The target is a winged helix family transcriptional regulator from Clostridia.

Target sequence: MTVKGNKEIEFTFTEFEILLLLAQNAGMVFSKEKIYNIVWKEPYFGDYNIVMSHIRNLRGKIEDNPSKPIYIQTVWGVGYRFNKNLSSGL

Starting nanobody, numbered sequentially along the chain: EVQLQASGGGLVQAGGSLRLSCAASGRTKGPIVIAWFRQAPGKEREFVTAIIELFNAKSYTDSVKGRFTISRDNAKNTVYLEMNSLKPEDTAVYYCATNLRWNNINFYREWMYDYWGQGTQVTVSS

Computed backbone of the complex, before any changes:
């Protein structure tokens, strides 16, 4: 499915890592703590705002409407997942 | 299996441009990362740039930002690296690589990539 047409979109290394984690594991829900531990490679200290900020930035780059995301979904009370129905079929 | 073939290298004067190609065959569908690495004489292979097919999402090492552009042509299953404002420091063998499975998210590390093309030499004269 097309993402913001064919516009070239540059990602920071951290944004790229979060996108890879979620998209390669489409359908799996990752908590903010788990995303932090995997991407920052250090123990999570209870400040989850950095993960939320990166998700917001990712949505701004890949979602047609970041307020109604279809690729990176929030699973309320649990975390984030990449939409399995919009990943490449295998 | 996925097979990659890198091409387009050559000799160019500083300030010049080259376009490298990485043709892929045999790959399955899915989120595919295609990356370029380079190895200068006497140095270890280093990350240059990567692209994710689904979003044309791109990331670049700092030393090439603004000068190199990665792109893809899905109809030809080919990824391109357009290199502009080339410097002698860009002299290296350039390799393309891909990862078809999740093992780790360290896309800038060569050990993350299962499939590698043969290198193509880029030489930038001063």
């Amino acid at each position: 499915m097309t993402v913001k047409g064919n516009k070239e979109i540059e990602f920071t290394f951290t944004e790229f890592e979060i996108l890879l984690l979620l998209a390669q594991n489409a359908g799996m829900v990752f908590s903010k703590e788990k995303i932090y531990n995997i991407v920052w490679k250090e123990p999570y200290f209870g400040d989850y705002n950095i993960v939320m900020s990166h998700i917001r930035n990712l949505r701004g780059k890949i979602e047609d409407n970041p307020s109604k995301p279809i690729y990176i979904q929030t699973v309320w009370g649990v975390g984030y997942r990449f939409n399995k129905n919009l990943s490449s079929g295998l | 299996e996925v097979q990659l073939q890198a091409s387009g290298g050559g000799l160019v004067q500083a300030g010049g441009s080259l376009r490298l190609s990485c043709a892929a065959s045999g790959r399955t569908k899915g989120p595919i990362v295609i990356a370029w690495f380079r190895q200068a004489p006497g140095k270890e292979r280093e990350f240059v740039t990567a692209i994710i097919e689904l979003f044309n999402a791109k990331s670049y090492t700092d030393s090439v930002k603004g000068r190199f552009t990665i792109s893809r042509d899905n109809a030809k299953n080919t990824v391109y690296l357009e290199m502009n404002s080339l410097k002698p420091e860009d002299t290296a063998v350039y390799y393309c690589a891909t990862n078809l499975r999740w093992n780790n998210i360290n896309f800038y590390r060569e050990w993350m990539y299962d499939y590698w093309g043969q290198g193509t030499q880029v030489t930038v004269s001063s």

All structures and effects described here come from prediction rather than measurement, and real binding may differ.

The first design combines G30->K/F107->L/Y108->F. In the binder's CDR3, F107 rests against the target's helical residues F13, F16, E17 and L20, and Y108 also meets F13, while G30 in CDR1 has no lasting contact. It would seem that these substitutions leave predicted affinity much lower, and the starting sequence remains the parent. The variant cannot be placed reliably on the target. Losing the ring at 107 may matter, but the three changes cannot be separated.

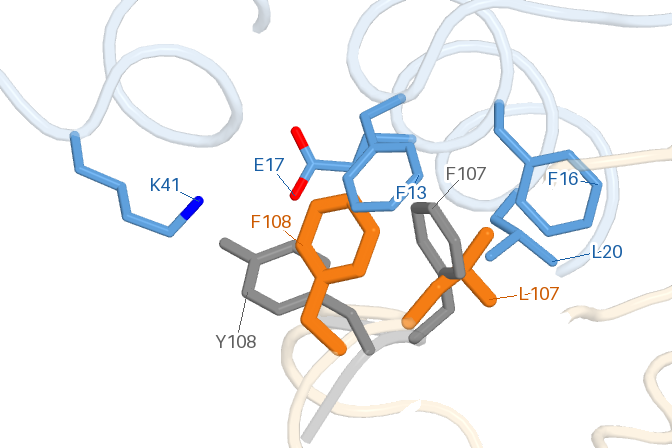
F107->L/Y108->F is overlaid on the parent complex near target F13, F16, E17 and L20, with old side chains gray, new ones orange and target residues blue. In every panel, a dashed line is a polar contact in that particular model; a bond that most other predictions lack is treated as absent in the text.

In I51->M/I52->T/Y108->S, the CDR2 residue I51 starts without a stable partner, I52 lies against target F16, L19 and L20, and Y108 against target F13. In the model, this variant looks like a worse binder than the parent sequence, which is kept. M51 only grazes F16, T52 no longer reaches L19, and S108 loses F13. Binder I105 and F107 also shed contacts. Two small polar side chains probably cover this nonpolar surface less well.

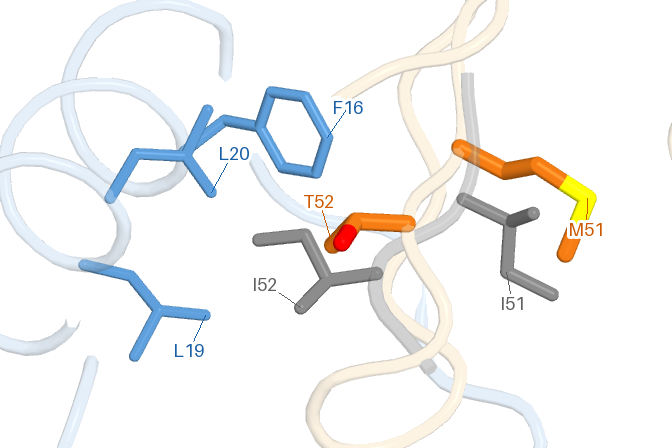
I52->T/I51->M is shown with target F16, L19 and L20.

Y108->E alone replaces the ring beside target F13 with a carboxylate. Predicted binding is lower, so tyrosine stays. No dependable binding arrangement emerges, but glutamate would offer F13 little nonpolar surface and could be repelled by the target's nearby E17.

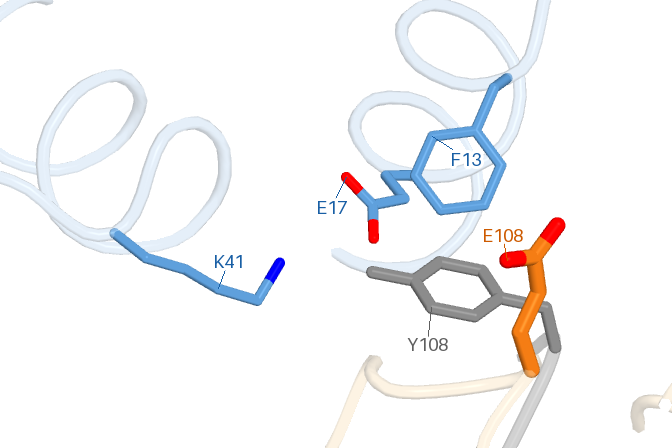
Y108->E is shown with target F13, E17 and K41.

N106->R changes a CDR3 residue that only brushes target E17 and K41. The substitution appears to raise predicted affinity, and this design becomes the parent sequence. R106 lies along target E17, V39 and K41, forms a salt bridge with E17, and hydrogen bonds to the backbone of I38 and V39. Arginine is long and has several hydrogen bond donors, so it can serve an acid and backbone carbonyls at once. These gains presumably outweigh its closeness to the positive K41.

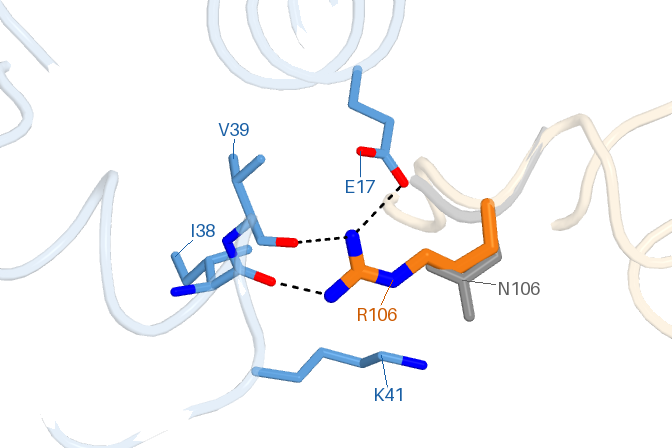
N106->R is shown with target E17, I38, V39 and K41.

R109->E reverses the charge of another CDR3 residue near the target's K41. The variant is predicted to bind neither better nor worse than the parent sequence, and R109 is retained. E109 makes only glancing contact with K41. Removing a like charge probably counts for little at the edge of an interface, where water screens it.

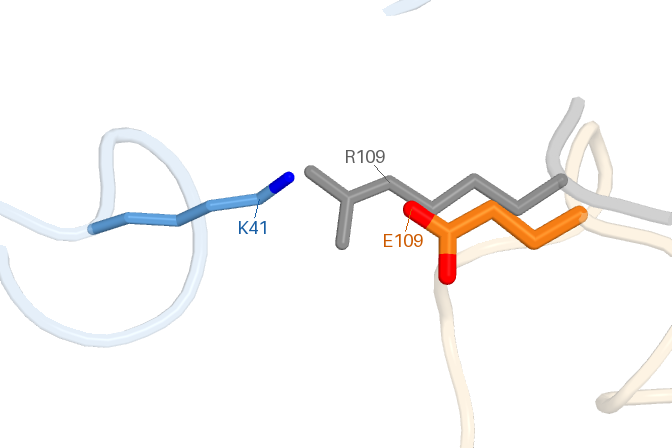
R109->E is shown with target K41.

The next design is I52->L/F55->L/R101->Y. In CDR2, I52 contacts target F16, L19 and L20, and F55 contacts target L19, I62, Y71 and F82. R101 in CDR3 has no regular partner. Computed binding is higher, and all three substitutions are carried forward. L52 keeps the same neighbors, L55 keeps only I62 and Y71, and Y101 stays clear of the target, while binder W102 gains contact with L20. The leucines may fit more comfortably, but the contacts give no clear explanation and no single change can be credited.

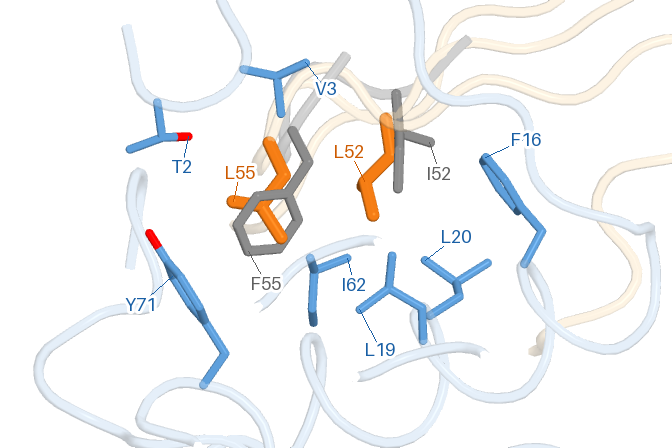
F55->L/I52->L is shown with target F16, L19, L20, I62 and Y71.

K58->T alters a CDR2 residue that forms a salt bridge with target E8 and a backbone hydrogen bond with target F11. It would seem that threonine leaves predicted affinity higher, and it joins the parent sequence. The salt bridge is gone, but T58 still touches E8 and now pairs with the backbone of both I9 and F11, with a further hydrogen bond to the I9 backbone. Threonine favors extended conformations, which may steady the pairing with this target strand enough to outweigh an exposed charge pair.

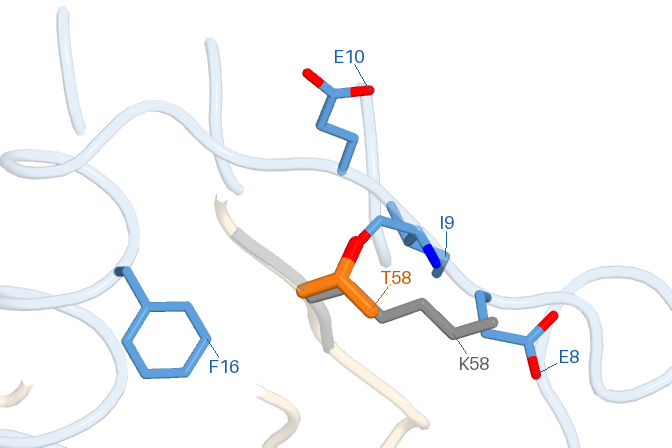
K58->T is shown with target E8, I9 and E10.

F107->V shrinks the side chain that spans target F13, F16, E17 and L20. The modelled variant looks like a far worse binder than the parent sequence and is dropped. V107 reaches only F16, and binder Y108 loses a hydrogen bond it makes to E17 in the parent. A new contact between binder L54 and target S87 does not compensate. Valine is likely too short to cover this helix face.

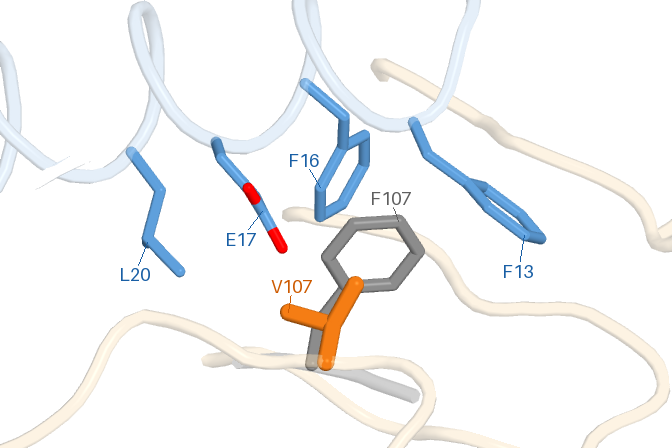
F107->V is shown with target F13, F16, E17 and L20.

A57->M lengthens a CDR2 residue whose methyl group sits against target F11 and F16. Predicted binding falls sharply, so alanine is kept. M57 adds target L19 to its neighbors, and binder V33 meets F16. However, binder N56 loses its backbone hydrogen bond with target I9, R106 loses contact with V39, and F107 with L20. The larger side chain probably wedges the partners apart, so an added local contact costs others across the interface.

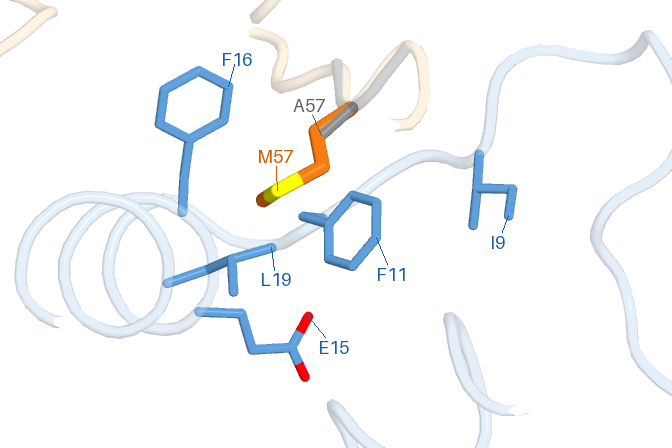
A57->M is shown with target I9, F11, F16 and L19.

In I32->V/I51->E/F107->I, the CDR1 residue I32 has no settled contact, I51 skims target E8 and F16, and F107 covers target F13, F16, E17 and L20. The combination appears to leave predicted affinity much lower and is not adopted. V32 remains away from the target, and E51 grazes F16. I107 holds F13, F16 and E17, with a backbone hydrogen bond to E17, but misses L20. Binder L52, I105 and R106 each lose a contact, despite gains at V33, S59 and Y60. The missing ring is a plausible cause, although the charge at 51 may contribute.

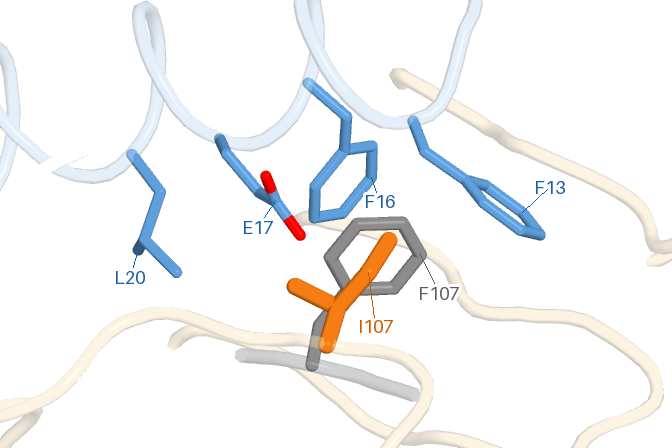
F107->I is shown with target F13, F16, E17 and L20.

F107->L, now on its own, puts a large aliphatic side chain in place of the ring lying across the same target residues. This variant is expected to be a far worse binder than the parent sequence, which keeps phenylalanine. L107 touches F16 and E17 and makes a backbone hydrogen bond to E17, but F13 and L20 are out of reach. Binder R106 and Y108 also lose contacts with E17. Hydrophobicity alone seems insufficient: the broad, flat ring probably both covers the helix and positions its CDR3 neighbors.

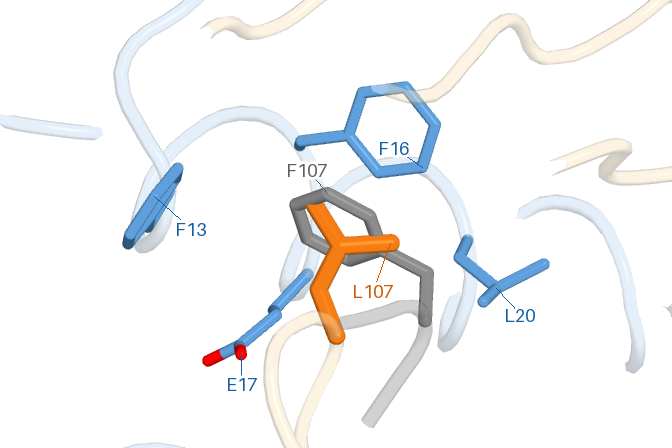
F107->L is shown with target F13, F16, E17 and L20.

L54->F/L55->N/Y108->K changes three interface residues. L54 in CDR2 contacts target F82 and L90, L55 contacts target I62 and Y71, and Y108 lies against target F13 and E17, hydrogen bonding to the latter. Computed binding is much lower, and the parent sequence stands. The model finds no trustworthy placement for the variant. Crowding at 54, a polar amide among nonpolar neighbors at 55 and loss of the ring at 108 could each be responsible.

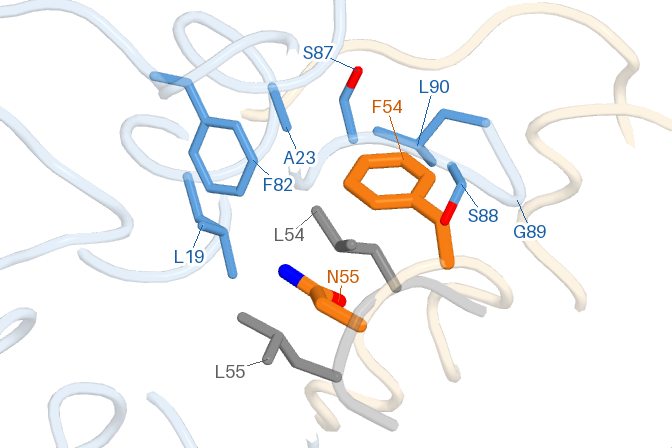
L54->F/L55->N is overlaid on the parent complex near target L19, F82 and L90.

E53->V removes a charge from a CDR2 position with no consistent target contact. Predicted affinity seems to stay about where it was, and E53 is retained. V53 only brushes target L90. Binder P31 gains contact with target Q24, while F107 loses L20, so that particular loss need not be costly. Position 53 probably contributes little to the interface with either side chain.

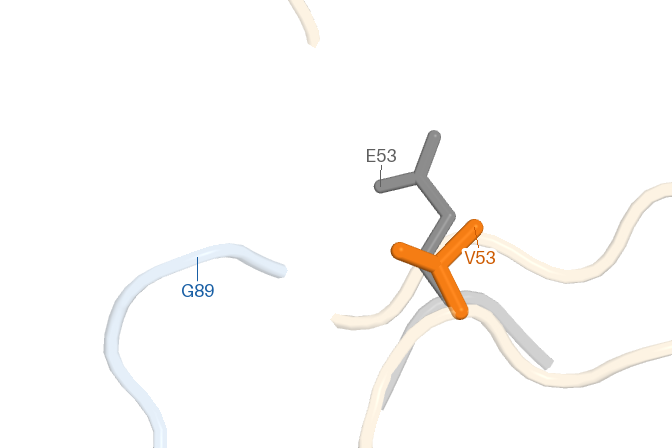
E53->V is shown with target G89.

M112->G removes a CDR3 side chain that only lightly touches target L20. In the model, the variant looks like a worse binder than the parent sequence and is set aside. G112 makes no lasting contact, binder L52 loses L20, and binder I105 loses both E17 and L20. Methionine may brace the residues that do meet the target, whereas glycine would leave a gap and a looser loop.

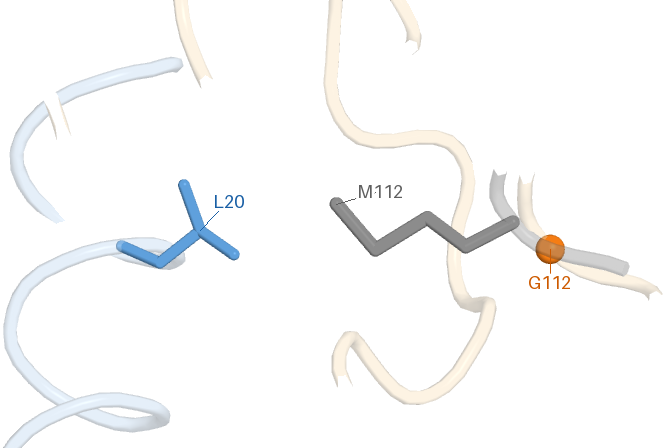
M112->G is shown with target L20.

A57->S adds a hydroxyl to the small side chain beside target F11 and F16. Predicted binding is lower, and alanine again stays. S57 keeps F11 but loses F16. A hydroxyl gives up water to enter such an aromatic setting, probably without finding a replacement partner. Taken with the methionine variant, this suggests a site that needs something both small and nonpolar.

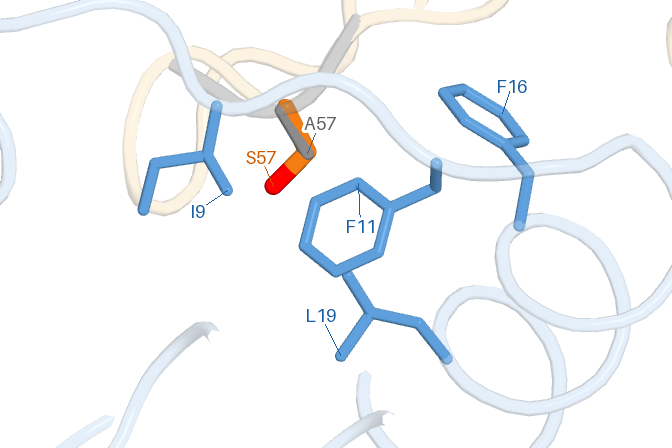
A57->S is shown with target I9, F11, F16 and L19.

N99->A/N104->S/I105->P lies wholly in CDR3. N99 has no stable target contact, N104 makes a backbone hydrogen bond to target Q24, and I105 touches target E17, L20, L21 and V39. These substitutions appear to leave predicted affinity roughly unchanged, and the parent sequence is kept. Neither A99 nor S104 engages the target, P105 meets only E17 and I38, and binder R106 and F107 each lose a contact. The contacts do not explain this tolerance, though proline might compensate by stiffening the loop.

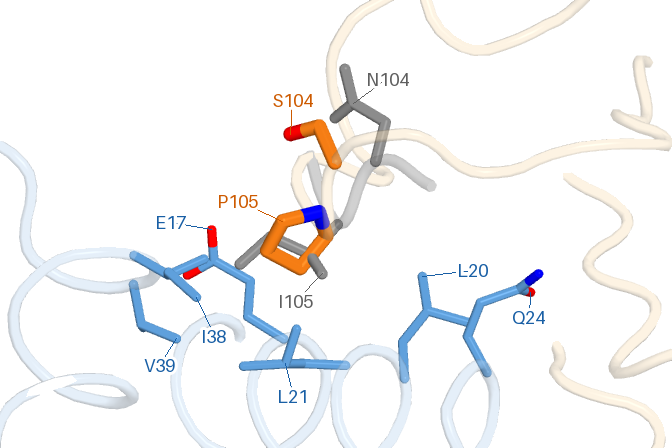
I105->P/N104->S is shown with target E17, L20, L21, Q24, I38 and V39.

In A57->G/W102->L/I105->P, A57 starts against target F11 and F16, W102 in CDR3 just reaches target Q24, and I105 contacts target E17, L20, L21 and V39. The variant is predicted to bind worse than the parent sequence and is not kept. G57 only skims I9, F11 and F16, and L102 only skims L20 and Q24. P105 again meets E17 and I38, and binder R106 lies less closely against E17. Since proline was tolerated in the previous combination, suspicion falls on the lost methyl at 57 or the lost ring at 102, though neither is isolated.

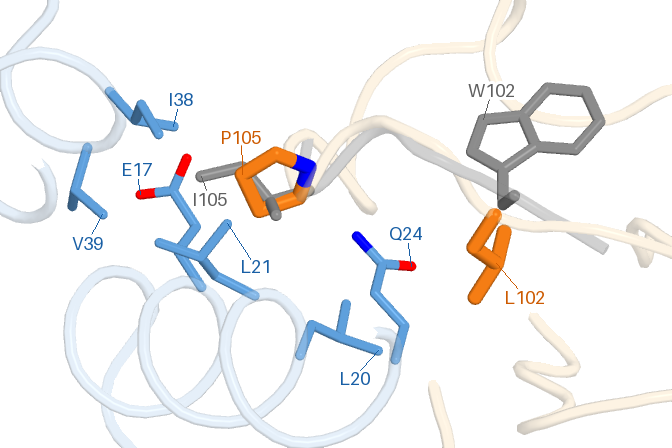
I105->P/W102->L is shown with target E17, L20, L21, Q24, I38 and V39.

The best design overall carries I52->L/F55->L/K58->T/R101->Y/N106->R. It is predicted to bind far better than the starting nanobody, and its interface is modelled with confidence.

Final sequence: EVQLQASGGGLVQAGGSLRLSCAASGRTKGPIVIAWFRQAPGKEREFVTAILELLNATSYTDSVKGRFTISRDNAKNTVYLEMNSLKPEDTAVYYCATNLYWNNIRFYREWMYDYWGQGTQVTVSS

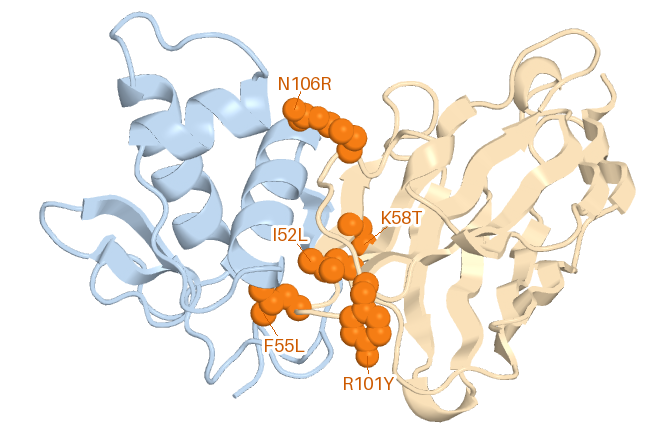
The final complex is shown with the target pale blue, the binder pale orange and side chains that differ from the start as orange spheres.

The predictions favor a binder that covers the target's helix face at F13, F16, E17 and L20 with phenylalanine at 107, supported by tyrosine at 108 and the framework's F47. Arginine suits binder position 106, where it reaches target E17 and the backbone of I38 and V39. Nonpolar side chains at 52, 54 and 55, all leucine here, meet the target surface formed by F16, L19, L20, I62, Y71, F82 and L90.

Along the target strand from I9 to F11, the predictions favor backbone hydrogen bonds from binder residues 56 to 59, with threonine at 58 and alanine at 57. They disfavor bulk or polarity at 57, aliphatic replacements at 107, an acid at 108 and removal of the methionine side chain at 112. Changing the charge at the peripheral positions 53 and 109 is expected to make little difference.